Student: A tryptophan sits beside a proline in a loop of our target, a bacterial VOC family protein. What does a minibinder need in order to cover that site?

The target sequence is MSASPPRSSKGLPGLRGTEHIGLTVPDFDAAVDFFTRVIGCDFVLDGGTYADPDFMERQIGVDRQARFRWGFVRCGNGPNFEIFEYSAPDQTDAPPRNSDIGGHHLAFYVDDIEAAVAHLKAQGVTVQGDIQRIEEGPAVGSLWVYFLSPWGLQMELVSYPNGKGPEDSPARRLWHPGRPGQ

The starting binder is MFSEEELEEKLAELTKRAVEKFAKVLGVSEEDILAFPLARPDKLIVFLHFKKDGKWKFVKIKYNPETGELTLRNLSFPGNPIDLSKFYDIA

Backbone model:
């Protein structure tokens, strides 16, 4: 196994990697059920509810009357997901579209993307179209397909058992969840 | 107040009534509506997914079986909401 490439000395002092990604969901219990039962993450921390007007305004920059329920799920060796259910007077229900500023999606690496799609369909999950193969360009060899969480967040299955374009880079390689040392 | 089995039965009934009502009022086929139900002691939750006029629609249904309170939220993209006023009789 090759050694990990050196980290840049110009960035955050002592950076060790991405620790988590926070997500706001319309229902904490339903999101945890989906992430655990359907995706296969572990529910590792229930943070309970929180409300503090000064904290919401000063530390988060949201309405003083906001309150939330929060917790963590862990997905394999990847970053944790911090799940929030907020209630706030100015809250909007509709998430940003992928084409809106702030749009995002989550990708999960699986060894067998066809088996993973069959699993999602058996669980009643909306899978968007057929599995796609990237035939050219910097990501050639990758298999992918999008699916939707119960609350409409776009998610993705990705697999590249025969490699993915950036692995030929002499300077850096993409992180692979099954081979974290490379 | 309700057993786990009783909550699951109430959830199945709520889900069935929701799918039937949304299909009838919106003119979509029941088989084209996907439902994600979840029961907890204090709430029954159903998410509905379906296409209407080529666009995905997402609705959250929350029902408190002890109080009878029903909440419906339109999670569809802004500027394209479903009028939920006709659906408060599903519980």
């Amino acid at each position: 196994m090759s050694a990990s490439p050196p980290r840049s000395s110009k960035g955050l002092p002592g950076l060790r990697g991405t620790e988590h990604i926070g997500l706001t969901v319309p229902d904490f219990d339903a999101a945890v059920d989906f992430f655990t039962r359907v995706i296969g993450c572990d529910f590792v921390l229930d943070g309970g509810t929180y409300a503090d007007p000064d904290f919401m305004e000063r530390q988060i920059g949201v309405d003083r009357q906001a309150r939330f329920r929060w917790g963590f799920v862990r997905c394999g060796n990847g970053p944790n997901f911090e799940i929030f259910e907020y209630s706030a007077p100015d809250q909007t229900d509709a998430p940003p579209r992928n084409s809106d500023i702030g749009g995002h999606h989550l990708a999960f690496y699986v060894d067998d993307i066809e088996a993973a799609v069959a699993h999602l369909k058996a669980q009643g999950v909306t899978v968007q179209g057929d599995i796609q193969r990237i035939e050219e360009g910097p990501a050639v060899g990758s298999l992918w397909v999008y699916f939707l969480s119960p609350w409409g967040l776009q998610m993705e299955l990705v697999s590249y058992p025969n490699g993915k374009g950036p692995e030929d880079s002499p300077a850096r390689r993409l992180w692979h969840p099954g081979r974290p040392g490379q | 107040m309700f057993s786990e089995e009783e909550l699951e039965e109430k959830l199945a009934e709520l889900t069935k009534r929701a799918v039937e009502k949304f299909a009838k009022v919106l003119g979509v086929s029941e088989e084209d509506i996907l439902a994600f139900p979840l029961a907890r002691p204090d709430k029954l939750i159903v998410f509905l997914h379906f296409k209407k006029d080529g666009k995905w629609k997402f609705v959250k249904i929350k029902y408190n079986p002890e109080t009878g309170e029903l909440t419906l939220r339109n999670l569809s993209f802004p500027g394209n909401p479903i009028d939920l006023s006709k659906f408060y009789d599903i519980a």

Tutor: That residue is the target's Trp151, and the site also includes Pro150, Pro26 and the acidic Asp27, Asp29 and Asp93. The binder faces it with several strands and a loop. Every structure and binding outcome we discuss is a computed prediction, with no experimental measurement behind it. Each round mutates the incumbent, meaning the best design so far, and is judged against it.

Student: The binder's Phe36, on the first strand, rests against the target's Pro150. What does F36V do?

Tutor: Computed binding goes down sharply, and the model cannot place the binder with confidence. Aromatic rings stack well against proline, and valine is probably too short to supply that surface.

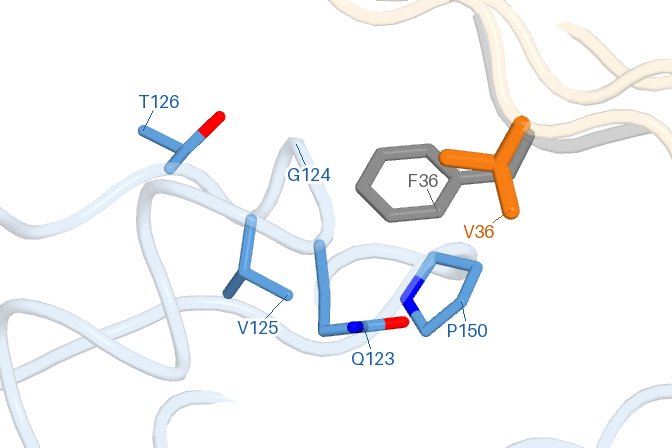
F36V laid onto the earlier design's pose, with the old side chain in gray, the new one in orange, and target residues including Val125, Thr126 and Pro150 in blue. Here and below, any dashes link polar atoms that lie close in one sampled model; the text follows the consensus of the predictions, so the two can differ.

Student: On the binder's second strand, Ile45 touches the target's Asp27. How does I45Y fare?

Tutor: It ranks far lower, with no reliable arrangement of the complex to inspect. One plausible reading is that a bulky tyrosine crowds the space next to that aspartate.

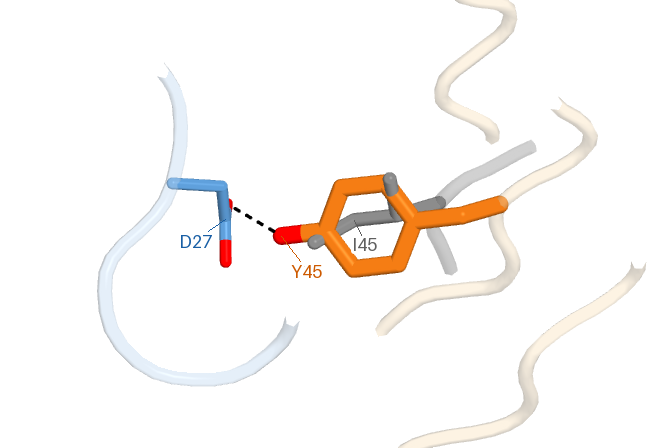
I45Y beside the target's Asp27.

Student: Leu75, in the binder's loop, contacts the target's Pro26, Asp93 and Trp151. What about L75A?

Tutor: The variant is much less likely to bind, by the model, and its docking is uncertain. Alanine's single methyl group presumably cannot span those residues as leucine does.

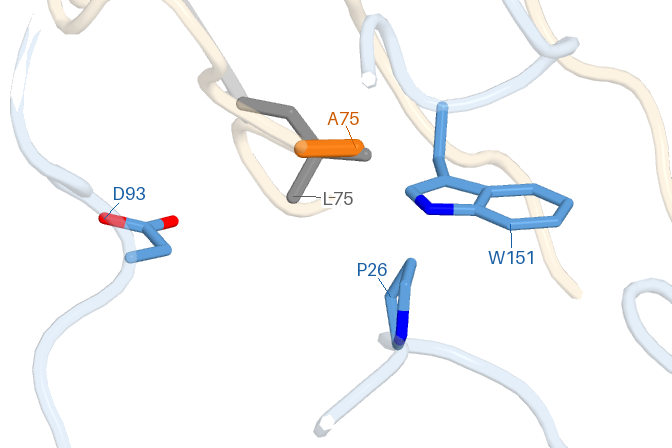
L75A with the target's Pro26, Asp93 and Trp151.

Student: The binder's His49, on the second strand, hydrogen-bonds to the target backbone at Ser149 and Pro150, and leans on that proline. What happens with H49V?

Tutor: It is predicted to be severely damaging, and no dependable binding geometry emerges. Valine's side chain cannot form hydrogen bonds, so the binder probably loses an anchor.

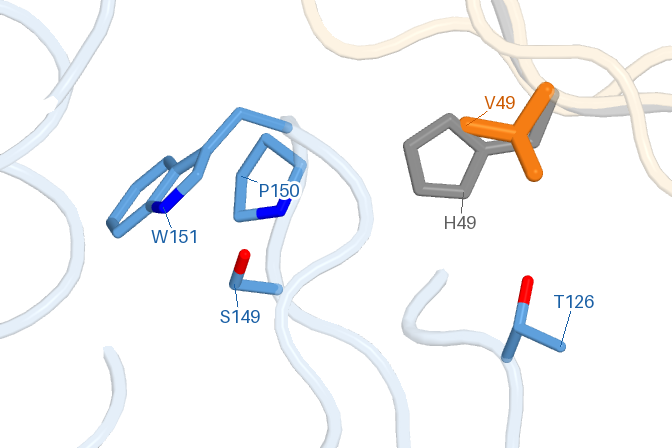
H49V overlaid on the earlier design's pose, near the target's Thr126, Ser149, Pro150 and Trp151.

Student: Arg73, on the binder's fourth strand, forms a salt bridge with the target's Asp93. Suppose R73H comes with L75M, replacing the leucine by the target's Pro26 and Trp151?

Tutor: The pair gives a poorer predicted binder, so the starting design remains the incumbent. The placement is too uncertain to read contacts from. Histidine is shorter than arginine and mostly neutral, and methionine is more flexible than leucine, so either could be responsible.

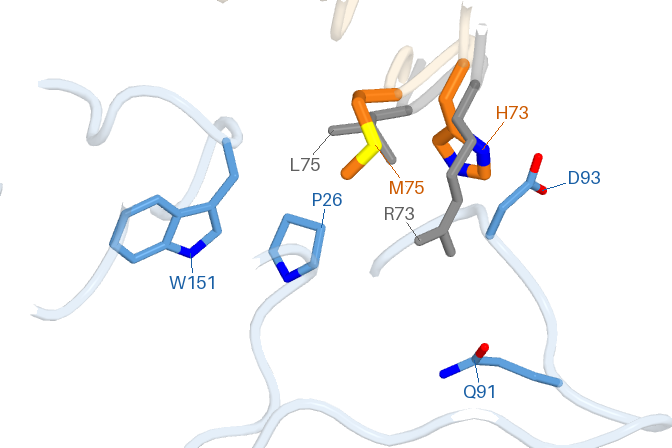
R73H and L75M among the target's Pro26, Gln91, Asp93 and Trp151.

Student: Back at the binder's Ile45, against the target's Asp27, what does I45V do?

Tutor: It ranks higher and becomes the incumbent. Valine, one carbon smaller, only grazes the aspartate. Taken with the tyrosine result, this suggests that less bulk suits the spot, perhaps because it leaves the charged group room for water and polar partners.

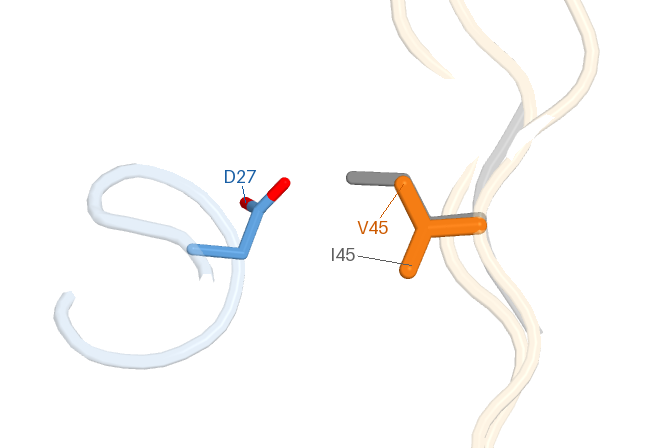
I45V next to the target's Asp27.

Student: Phe58, on the binder's third strand, lies against the target's Leu148 and Gly152. And F58I?

Tutor: Computed binding goes up by a large margin, and the mutation is carried forward. Isoleucine keeps the contact with Gly152 and trades Leu148 for Trp151 on the target. A compact, branched side chain may fit this loop more closely than a broad ring does.

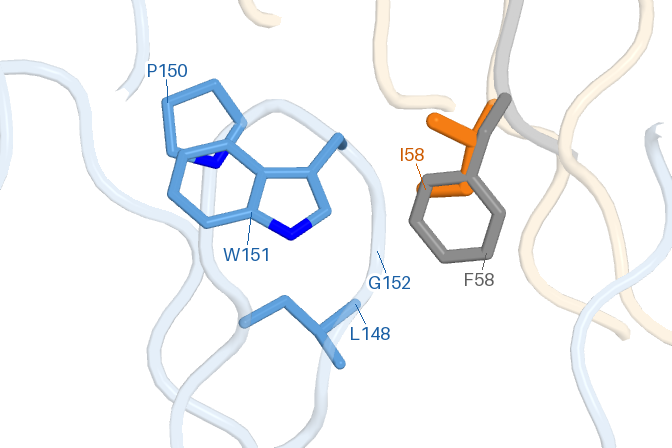
F58I with the target's Leu148, Pro150, Trp151 and Gly152.

Student: The binder's Arg40, on the first strand, now just brushes the target's Asp29 and Asp33, while its loop residue Phe77 covers the target's Pro95, Pro96 and Arg97. What comes of R40F with F77P?

Tutor: They make a better predicted binder, and both join the incumbent. Phe40 settles against the target helix at Asp29 and Ala30, while Pro77 retains only the target's Arg97. Elsewhere, the binder's Leu34 gains the target's Gly124 and Val125, its Leu38 loses Asp29, and its Phe47 loses Pro26. Better helix coverage or a stiffer loop could explain the gain, but this round cannot separate them.

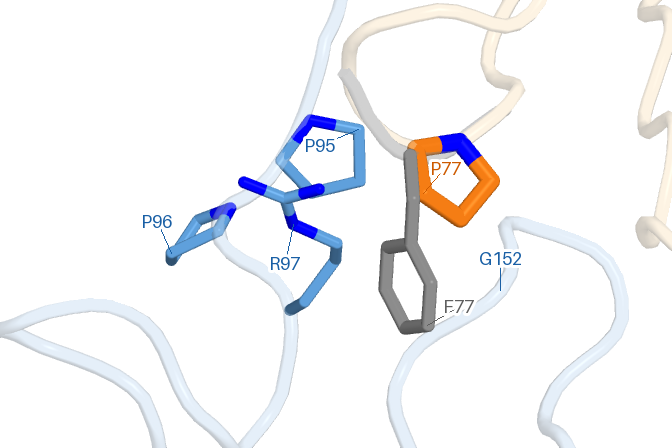
F77P near the target's Pro95, Pro96 and Arg97.

Student: The binder's His49 now also hydrogen-bonds to the target's Thr126 and touches Leu148. Its third-strand Lys60 bonds to the backbone of the target's Pro26 and forms a salt bridge with Asp27. How do H49V and K60R do together?

Tutor: The variant ranks lower and is set aside. Val49 merely rests on Thr126, Arg60 scarcely reaches Pro26, and the binder's Leu34 gives up its recent contacts, although its Phe47 regains Pro26. Lost hydrogen bonds are a likely cause. That agrees with H49V alone, though the arginine may contribute.

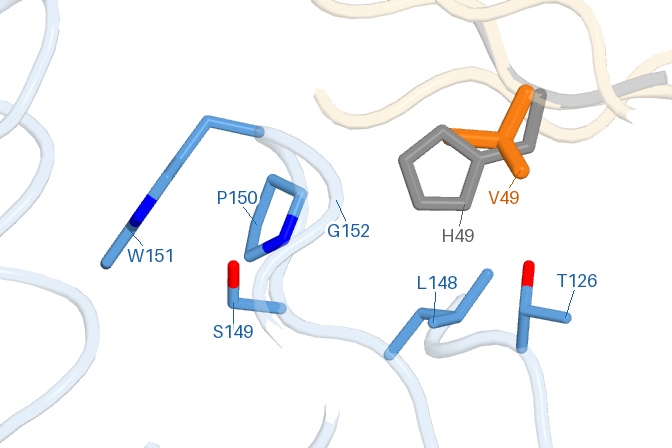
H49V with target residues including Thr126, Leu148, Ser149 and Pro150.

Student: What if K60Y replaces that lysine by the target's Pro26 and Asp27, together with F50I, at a second-strand binder position with no lasting target contact?

Tutor: This design is more likely to bind, by the model, and takes over as the incumbent. Tyr60 lies against the target's Asp27 and hydrogen-bonds to it, the binder's Phe47 recovers the target's Pro26, and Ile50 still has no consistent partner. Tyrosine's ring and hydroxyl may more than replace the salt bridge, but an indirect effect of Ile50 cannot be excluded.

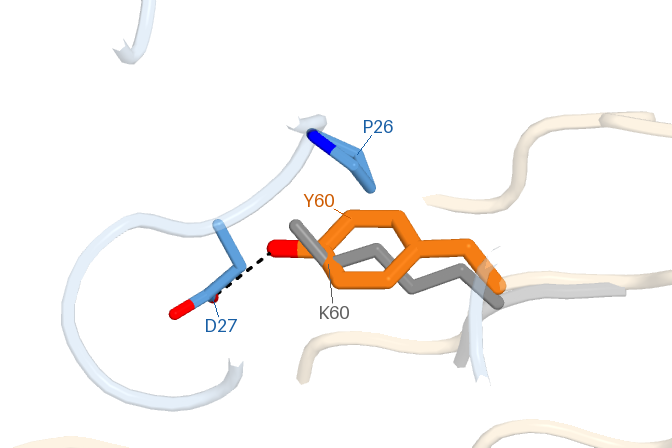
K60Y beside the target's Pro26 and Asp27.

Student: The binder's Pro77 sits against the target's Arg97. What does P77N change?

Tutor: Computed binding stays about level, so proline is kept. Asparagine holds on to Arg97 and adds a hydrogen bond to the backbone of the target's Pro95, while the binder's Pro78 loses Arg97. The gain and the loss may cancel.

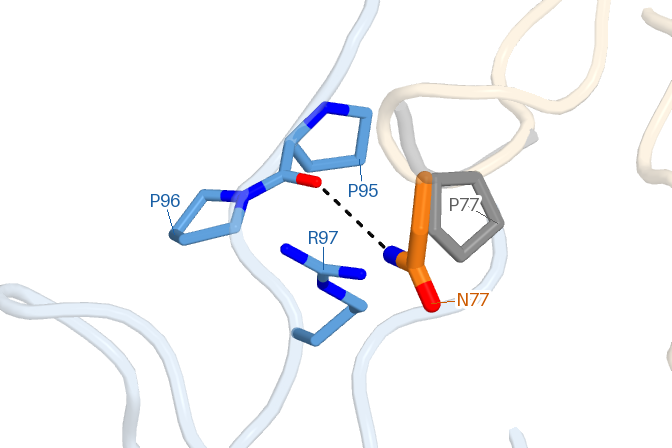
P77N with the target's Pro95, Pro96 and Arg97.

Student: Lys62, on the binder's third strand, skims the target's Asp27. The binder's Arg73 now hydrogen-bonds to the target's Gln91 as well as pairing with Asp93. What about K62D plus R73K?

Tutor: The combination is predicted to be damaging, and the incumbent stands. Asp62 puts a negative charge close to Asp27, while Lys73 touches Asp93 without the salt bridge or the bond to Gln91. The binder's Ile58 and Pro78 also lose the target's Trp151 and Ala94, respectively. Charge repulsion and the loss of arginine's forked bonding group are both plausible causes.

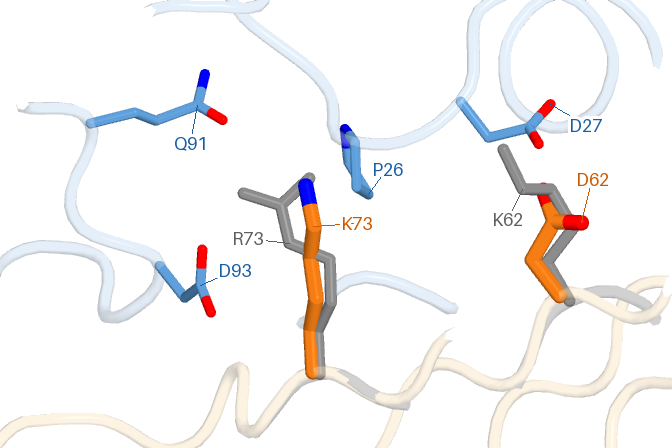
K62D and R73K with the target's Pro26, Asp27, Gln91 and Asp93.

Student: The binder's Ile58 meets the target's Trp151 and Gly152, and its Leu75 meets Pro26, Asp93 and Trp151. How does I58V with L75F rank?

Tutor: About the same, so neither is adopted. Val58 preserves both contacts, while Phe75 keeps Pro26 and Asp93 but loses the tryptophan. Both positions seem to allow some variation in hydrophobic shape, although opposing effects could be hidden in the pair.

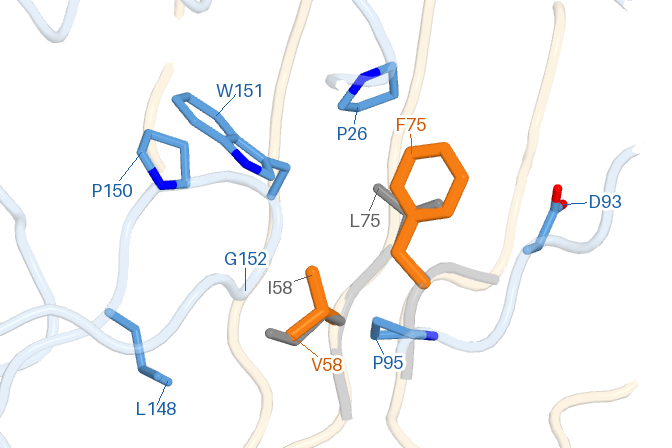
I58V and L75F with target residues including Pro26, Asp93, Trp151 and Gly152.

Student: And L75I alone, at that same leucine between the target's Pro26, Asp93 and Trp151?

Tutor: It is predicted to be tolerated, with no clear gain, and leucine stays. Isoleucine reaches Asp93 and Trp151 but misses Pro26. Given the alanine result in the starting design, having enough hydrophobic bulk appears to matter more than its exact branching.

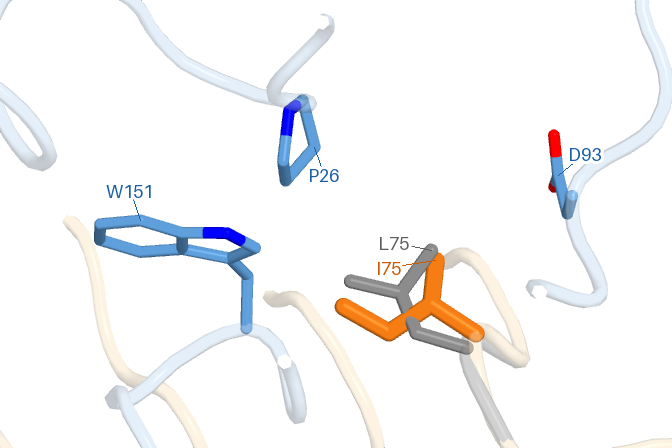
L75I among the target's Pro26, Asp93 and Trp151.

Student: Pro78, in the binder's loop, touches the target's Ala94 and Arg97. What follows from P78V?

Tutor: The variant is about as likely to bind, by the model, and is not carried forward. Valine keeps both contacts and forms a hydrogen bond between its own backbone and that of the target's Pro95. Replacing proline frees a backbone amide, but extra flexibility may offset the benefit.

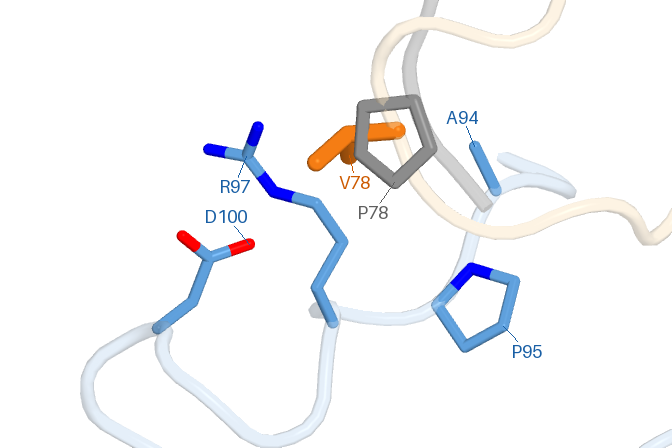
P78V near the target's Ala94, Pro95, Arg97 and Asp100.

Student: Leu38, on the binder's first strand, rests on the target's Ala30. What does L38G do?

Tutor: Computed binding hardly moves, and the incumbent is unchanged. Glycine makes no persistent contact, but the binder's Phe36 picks up the target's Val125, and its Phe40 picks up Asp33. Those neighbouring rings may compensate for the missing side chain.

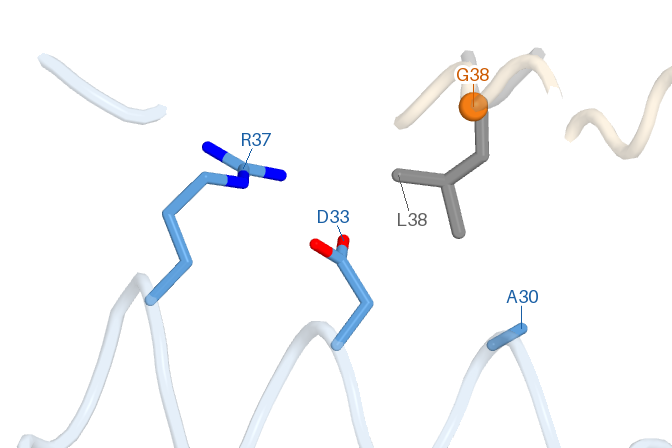
L38G facing the target's Ala30, Asp33 and Arg37.

Student: Trp56, on the binder's third strand, covers the target's Thr126 and Leu148. How about W56Y?

Tutor: It is a comparable predicted binder, so tryptophan remains. Tyrosine touches the same residues, which suggests that a smaller aromatic ring is enough here.

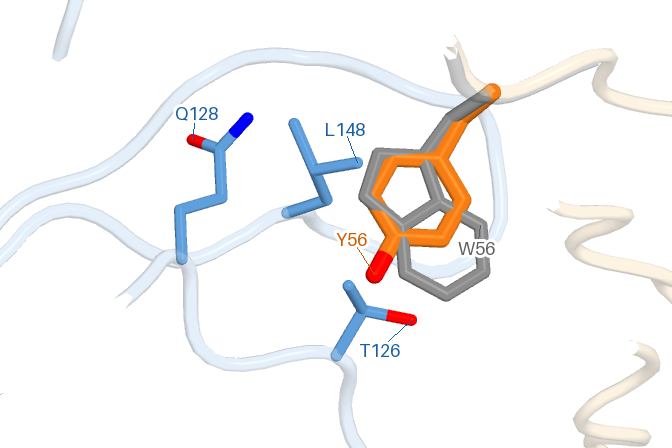
W56Y with the target's Thr126, Gln128 and Leu148.

Student: Which design comes out best overall?

Tutor: The one carrying I45V, F58I, R40F, F77P, F50I and K60Y. It ranks far higher than the start, and its interface is predicted with confidence.

Its sequence is MFSEEELEEKLAELTKRAVEKFAKVLGVSEEDILAFPLAFPDKLVVFLHIKKDGKWKIVYIKYNPETGELTLRNLSPPGNPIDLSKFYDIA

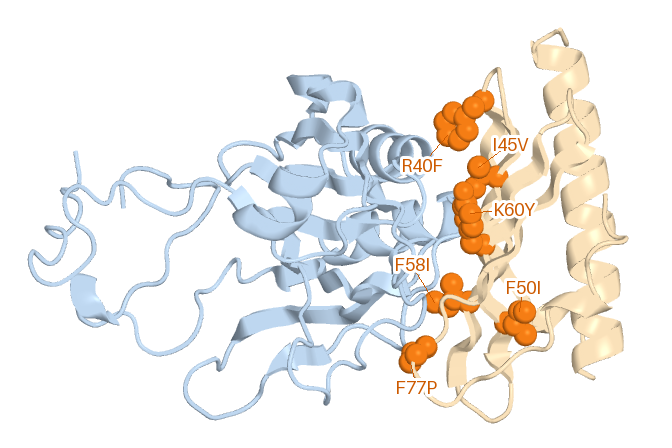
The whole final complex, with the target in pale blue, the binder in pale orange, and side chains that differ from the start as orange spheres.

Student: So what does this target want from a binder?

Tutor: The predictions favor a close hydrophobic fit around the target's Pro150 and Trp151, secured by hydrogen bonds. On the binder, that means an aromatic Phe36, His49 to bond with the target backbone, a compact branched residue at 58, and a sizeable hydrophobic one at 75. The binder's Phe47 also lies in this core, though no round tests it.

Around the acidic rim, they favor a small Val45 on the binder, and designs with Tyr60 at the target's Asp27, Arg73 at its Asp93, and Phe40 against its helix. The evidence for those last three comes only from paired mutations. The binder's Lys43, also untested, forms salt bridges with the target's Asp27 and Asp29. Binder positions 38, 56, 77 and 78 look more forgiving, and an added hydrogen bond from the loop brings no clear computed gain.

The predictions argue against shrinking binder position 36 to valine or 75 to alanine, removing the hydrogen bonds at 49, or placing a bulky ring at 45. More tentatively, they also disfavor a negative charge beside the target's Asp27.